The target is a DUF6848 domain-containing protein.

Target sequence: MENQNDDFLMPEKIQTEIEKKVKELKDSDPKLKRVFPILVEGDEDEGEKPYYIGYFKQPPFPAFSKYLSLSQKDQAGAMRELAKDCFIDGDKELIKDDSLFIYGLMPHLAKIIEMRKGRLVNLSNAGK

Starting minibinder: SLTEAEREARRANKQRQFNELARQARDHVKAHPKRKEKVLRAFRENADFFVGMFPDVFTKEEFLRAVTEVIDQ

Predicted starting complex, target first:
Amino acid sequence: MENQNDDFLMPEKIQTEIEKKVKELKDSDPKLKRVFPILVEGDEDEGEKPYYIGYFKQPPFPAFSKYLSLSQKDQAGAMRELAKDCFIDGDKELIKDDSLFIYGLMPHLAKIIEMRKGRLVNLSNAGK
Amino acid sequence: SLTEAEREARRANKQRQFNELARQARDHVKAHPKRKEKVLRAFRENADFFVGMFPDVFTKEEFLRAVTEVIDQ
Repeated sequence: MENQNDDFLMPEKIQTEIEKKVKELKDSDPKLKRVFPILVEGDEDEGEKPYYIGYFKQPPFPAFSKYLSLSQKDQAGAMRELAKDCFIDGDKELIKDDSLFIYGLMPHLAKIIEMRKGRLVNLSNAGK
Repeated sequence: SLTEAEREARRANKQRQFNELARQARDHVKAHPKRKEKVLRAFRENADFFVGMFPDVFTKEEFLRAVTEVIDQ
């Protein structure tokens, strides 16, 4: 019998933990306007945790500028530096472990950049 | 605006970066054979992101075929 991956099936305990941590982070730093929690499933069959959770802020302009410059030569390396610059708290394995970074964190981290671009598009064309 | 030679050099550099990513994926799957389907799923589910990393190199279908071929080496 085949099992489908249920990336959206998250225990209420984990959702509650994430929401509590986001509130704590925002309460402790008034400069944090947005906190972006990213969750990546681990491979329990190989001894990893069930989940890895990282909490990221919107890139400050210097971090975004550096990312743009580095991405010309090394896109994946640029994304890892962006992750380091935006990381607030959580499981550092998401940045340090190549598997968790490349196949888990990196595509979702890019969505933080795209959400900033979307704010420039009108209601009739609310794209990225 | 870039000249044609500069566009070709940029595409070649992005091709090299793809080759490095794909070899890393192959080596990872070789070390963890049971992860192959999860790795391929990650590429498929995030294909728009990965294609955008290598502008002017791949369509989505070309990217998925290319990365799968490397993983299967």

All structures and binding effects here are computed predictions, and none is an experimental finding.

## Mutant 1: Lys14Thr

Lys14, in the binder's first helix, hydrogen-bonds to the backbone of target Ser71. For Lys14Thr, the prediction is essentially no change in binding. Threonine makes no lasting target contact, which suggests the bond is worth little. The starting design remains the parent.

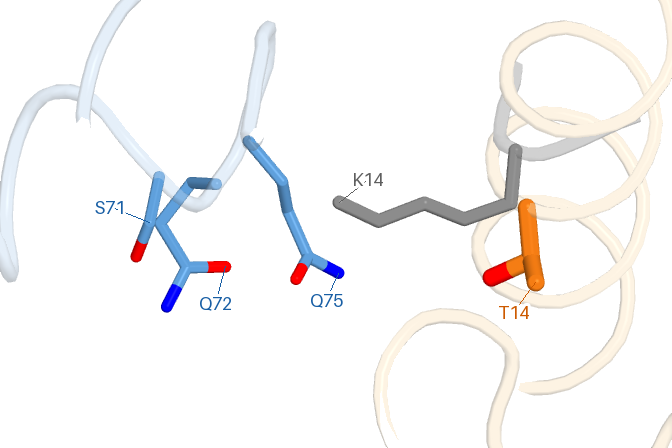
Lys14Thr near target Ser71, Gln72 and Gln75, with the old side chain gray, the new one orange and target residues blue. In every panel, a dashed line is a polar contact in that particular model; the text counts only contacts that most of the models share.

## Mutant 2: His32Lys, Arg35Asp

Binder loop residue His32 hydrogen-bonds to target Glu46, while Arg35 in helix 2 forms salt bridges with target Asp43, Glu46 and Glu48. The double mutant is predicted to bind less tightly than the parent and is dropped. It cannot be placed reliably on the target. Aspartate probably repels the acidic loop, though neither substitution is tested alone.

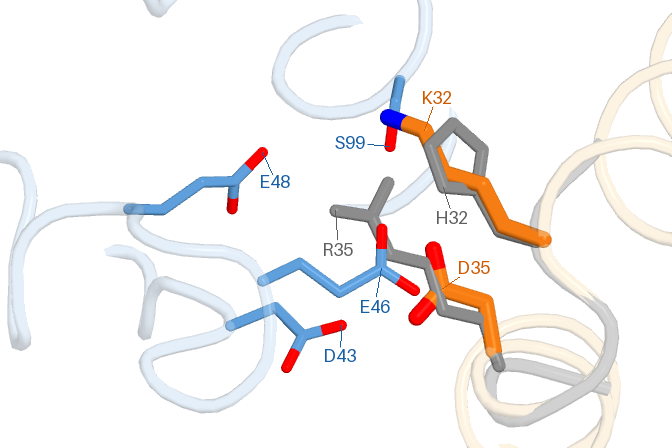
Arg35Asp and His32Lys laid onto the parent's pose, beside target Asp43, Glu46, Glu48 and Ser99.

## Mutant 3: Ala25Ser

Ala25 in binder helix 1 rests against target Tyr103. The computed effect of Ala25Ser on binding is strongly favorable. Serine keeps the packing and adds a hydrogen bond to that tyrosine, apparently supplying a polar partner while staying small enough to fit. This becomes the parent.

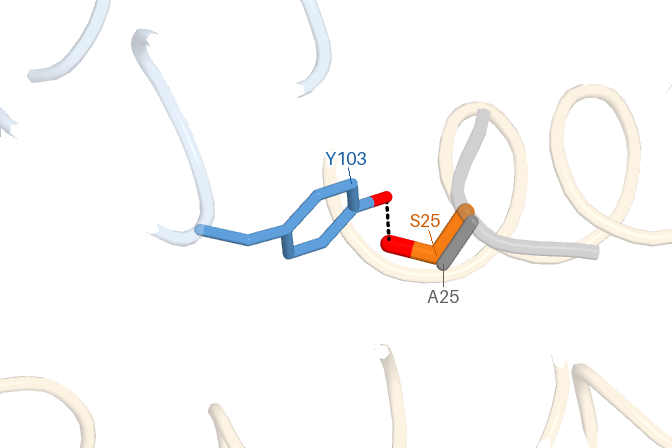
Ala25Ser beside target Tyr103.

## Mutant 4: Gln17Met, Leu21Phe, Phe49Thr

In binder helix 1, Gln17 grazes target Gln72, Lys73 and Gln75, and Leu21 brushes target Ile102. Phe49 in helix 2 lies against target Met79, Met106, Pro107 and Ala110. Introducing the three substitutions sharply lowers predicted affinity, so the parent stays. No dependable bound structure emerges to show which is responsible.

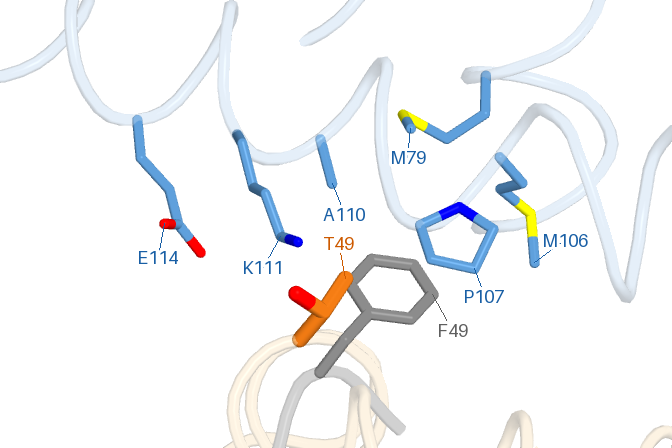
Phe49Thr with target Met79, Met106, Pro107 and Ala110.

## Mutant 5: Arg35Tyr

Binder Arg35 pairs with target Asp43, Glu46 and Glu48. Modelled with the target, Arg35Tyr appears to be a far weaker binder and is discarded. Its placement is uncertain, but the likely cause is that a neutral ring cannot replace a positive charge among carboxylates.

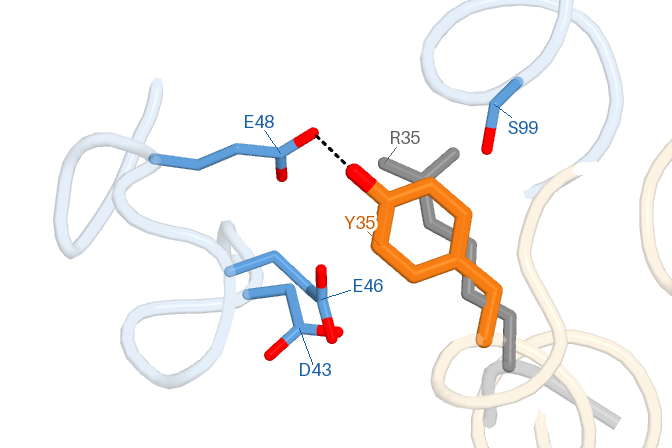
Arg35Tyr with target Asp43, Glu46, Glu48 and Ser99.

## Mutant 6: Lys38Arg, Val39Lys, Phe49Val

Along binder helix 2, Lys38 skims target Gly42 and Asp43, Val39 meets target Tyr103, and Phe49 covers the hydrophobic patch around target Met106. The prediction for this trio is a much worse binder, and it is not kept. There is no trustworthy bound arrangement. Putting a charge where valine meets the tyrosine could be costly, but the other substitutions may contribute.

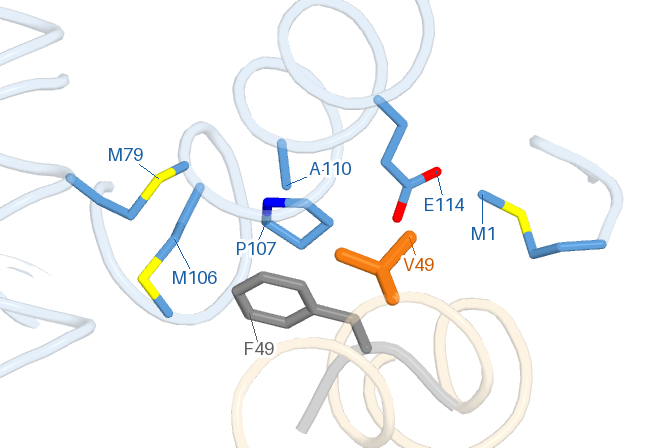
Phe49Val with target Met79, Met106, Pro107 and Ala110.

## Mutant 7: Asn46His, Phe50Tyr

Asn46 and Phe50, a turn apart in binder helix 2, both sit against target Pro107. The mutant is predicted to bind more tightly than the parent and replaces it. Both new residues keep the proline contact, Tyr50 hydrogen-bonds to the backbone of target Ile102, and binder Gln17 gains a bond to the backbone of target Gln75. The added hydroxyl plausibly helps by anchoring an already packed ring, though His46 may share the credit.

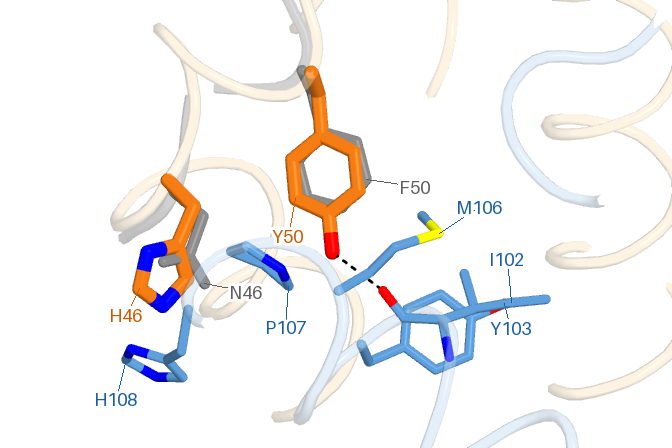
Phe50Tyr and Asn46His with target Ile102, Tyr103, Met106, Pro107 and His108.

## Mutant 8: Arg10His, His32Asn, Phe49Tyr

Arg10 in binder helix 1 has no stable target partner, His32 bonds to target Glu46, and Phe49 covers the hydrophobic patch. The computed verdict is strongly unfavorable, and the parent stands. His10 and Asn32 make no lasting contact, and Tyr49 loses target Met79. Binder Arg35 trades its salt bridge to target Glu46 for packing, and binder Met53 loses target Ala76. Weakening both the acidic and hydrophobic sites may explain the drop.

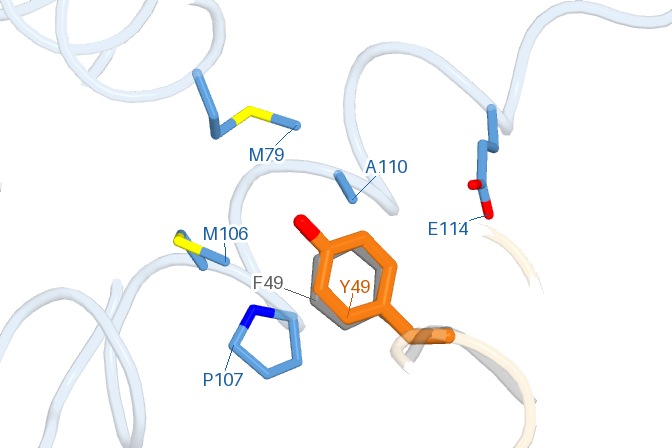
Phe49Tyr with target Met79, Met106, Pro107 and Ala110.

## Mutant 9: Lys14Gln, His28Tyr, Tyr50Phe

Binder Lys14 and Tyr50 bond to the target backbone at Ser71 and Ile102 respectively, and His28 in helix 1 leans on target Ser99 and Tyr103. These substitutions lower predicted affinity and are dropped. Tyr28 and Phe50 preserve the packing, but both backbone bonds vanish, as does one from binder Gln17 to target Gln72. The lost bonds are a plausible cause.

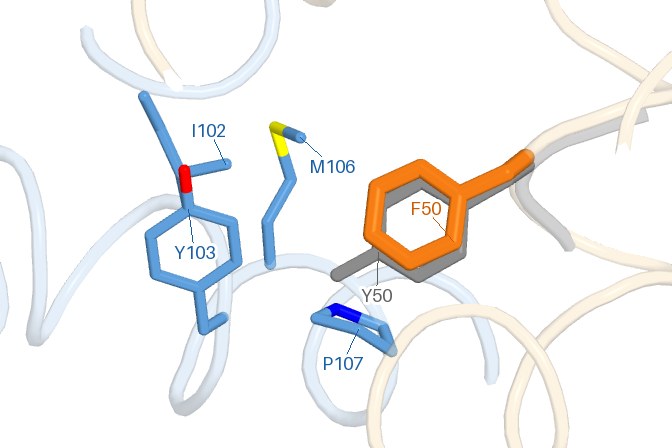
Tyr50Phe with target Ile102, Tyr103, Met106 and Pro107.

## Mutant 10: Lys14Gln, His28Tyr

Binder Lys14, by target Ser71, and His28, by target Ser99 and Tyr103, change again while Tyr50 stays. In the model this mutant seems about equal to the parent, which is retained. Gln14 loses its bond, Tyr28 keeps its packing, and binder His32 lets go of target Glu46. Only position 50 differs from mutant 9, suggesting that the Tyr50 hydroxyl is useful.

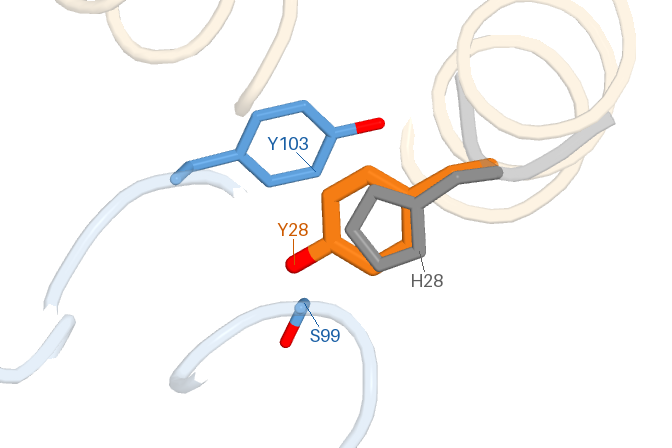
His28Tyr in the double mutant, with target Ser99 and Tyr103.

## Mutant 11: His28Tyr

Here binder His28, against target Ser99 and Tyr103, changes alone. The prediction is a worse binder, so histidine stays. Tyr28 gains a hydrogen bond to target Ser99, but binder His32 loses target Glu46. Mutant 10 tolerates that same loss, so the contacts do not fully explain the result.

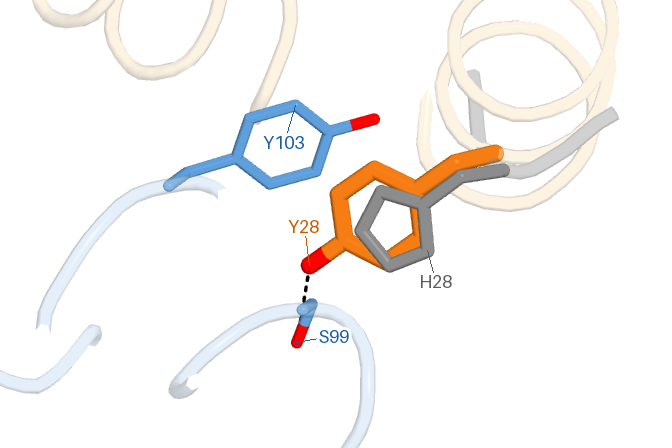
His28Tyr alone, with target Ser99 and Tyr103.

## Mutant 12: Lys14Leu, Arg35Phe

Binder Lys14 bonds to target Ser71, and Arg35 bridges the target's acidic loop. This mutant is expected to bind far less tightly than the parent and is rejected. Leu14 has no steady partner, Phe35 only brushes target Ser99, and binder His28 loses target Tyr103. Since other Lys14 replacements can be tolerated, the missing salt bridges are the likelier cause.

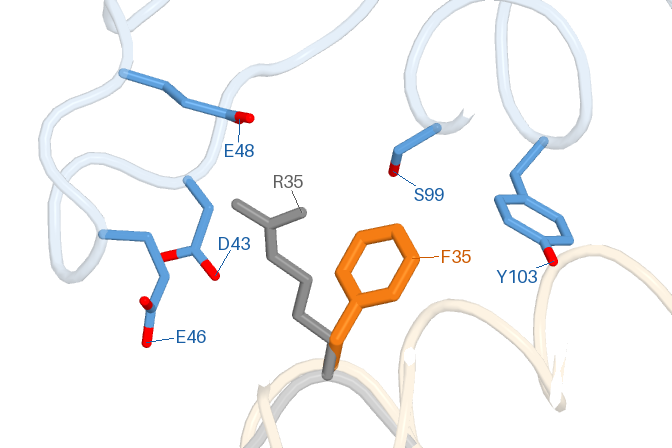
Arg35Phe with target Asp43, Glu46, Glu48, Ser99 and Tyr103.

## Mutant 13: Gln24Lys, Val51Ala, Val67Ile

Gln24 in binder helix 1 lightly touches target Ile102 and Tyr103, while Val51 in helix 2 and Val67 in helix 3 make no persistent target contact. The predicted effect is favorable, and all three substitutions enter the parent. Lys24 forms a salt bridge with target Asp98, although binder Gln17 and Met53 lose contacts with target Gln72 and Ala76 respectively. The charge pair is the simplest explanation, but Ala51 and Ile67, still off the interface, could act through the binder's fold.

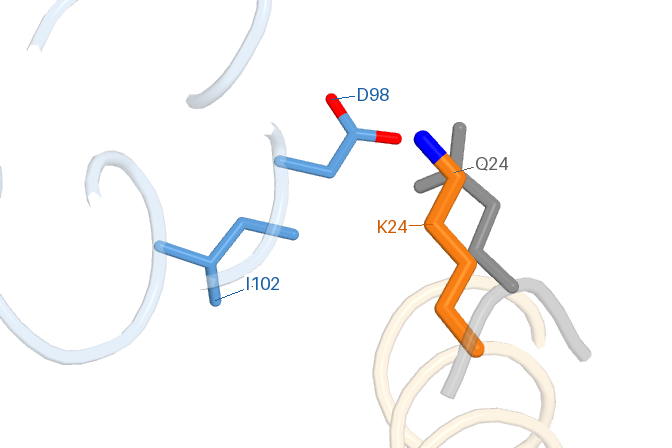
Gln24Lys with target Asp98 and Ile102.

## Mutant 14: Arg41Lys

Arg41 in binder helix 2 has no regular target partner. Introducing Arg41Lys leaves predicted affinity about where it was, and the parent is unchanged. Lysine finds no partner either, so this charge-preserving swap probably has little to disturb.

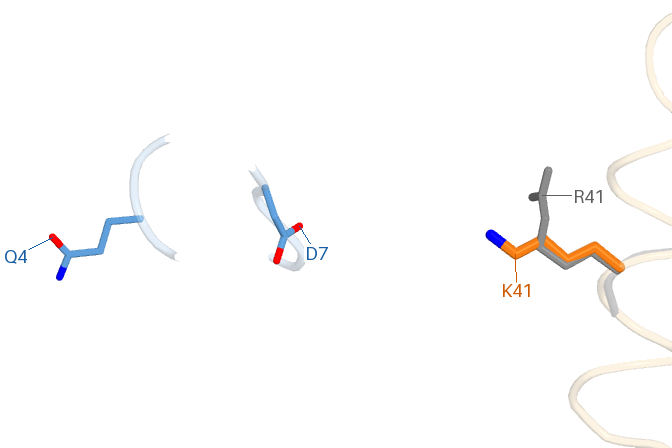
Arg41Lys with target Gln4 and Asp7.

## Mutant 15: Asn13Ser, Phe49Ala

Asn13 in binder helix 1 bonds to the backbone of target Gln72 and Lys73, and Phe49 spans the hydrophobic patch. The modelled mutant seems no different as a binder, so the parent stays. Ser13 keeps only target Gln72, and Ala49 only target Pro107. Binder Lys14 and Gln17 gain bonds to target Gln75 and Gln72 respectively, which may compensate. The ring looks dispensable here, so the earlier declines cannot simply be blamed on losing Phe49.

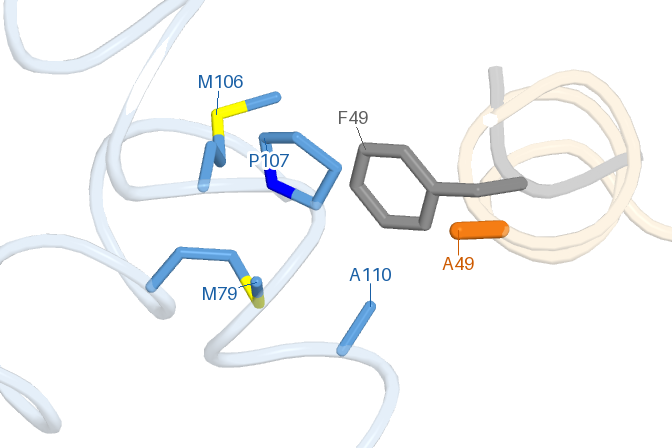
Phe49Ala with target Met79, Met106, Pro107 and Ala110.

## Mutant 16: Gln17Arg

Binder Gln17 bonds to the backbone of target Lys73 and Gln75 and rests on target Asp74. Gln17Arg is predicted to bind less tightly than the parent and is dropped. Arginine only grazes those residues, and binder Arg35 loses its salt bridge to target Glu46. The shorter amide probably fits this backbone better, despite the nearby negative charge.

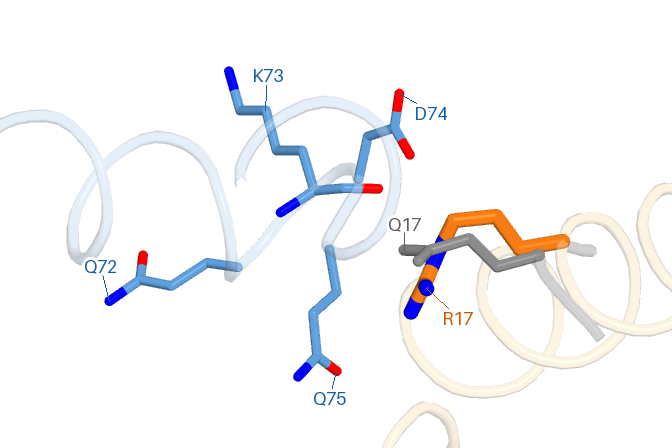
Gln17Arg with target Gln72, Lys73, Asp74 and Gln75.

## Mutant 17: Glu45Asp

Glu45 in binder helix 2 makes no sustained target contact. The computed effect of Glu45Asp is neutral, and the parent is kept. Aspartate also goes unpartnered, so shortening this side chain presumably matters little.

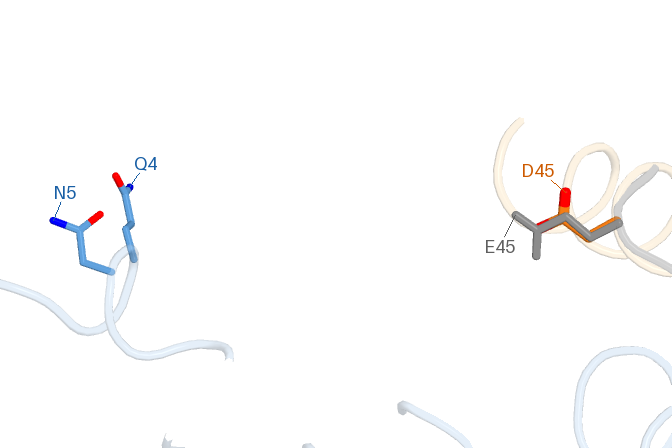
Glu45Asp with target Gln4 and Asn5.

## What this target wants

The best design carries Gln24Lys, Ala25Ser, Asn46His, Phe50Tyr, Val51Ala and Val67Ile. It is predicted to bind far better than the start, with a confidently modelled interface.

Final sequence: SLTEAEREARRANKQRQFNELARKSRDHVKAHPKRKEKVLRAFREHADFYAGMFPDVFTKEEFLRAITEVIDQ

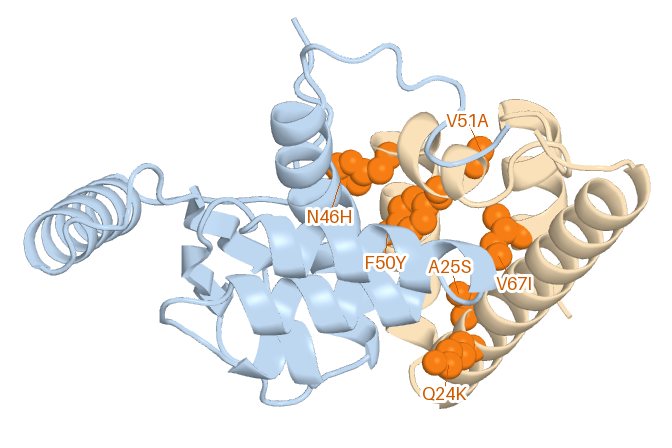
The final complex, with the target pale blue, the binder pale orange and the changed side chains as orange spheres.

The predictions favor a packed center with well-placed hydroxyls. Binder Ser25 bonds to target Tyr103, which binder His28, Val39, Ala42 and Phe43 also surround. Binder Tyr50 bonds to the backbone of target Ile102 and joins His46 against target Pro107. Binder Phe49 and Met53 add hydrophobic cover near target Met106, though Ala49 is tolerated alongside Ser13.

Around that center, they favor arginine at binder position 35 for the acidic loop, His32 beside target Glu46, and probably Lys24 opposite target Asp98. Glutamine at binder position 17 suits the target backbone at Lys73 and Gln75, while positions 14, 41 and 45 accept the single substitutions tried. The predictions argue against acidic or aromatic residues at binder position 35, arginine at 17 and tyrosine alone at 28.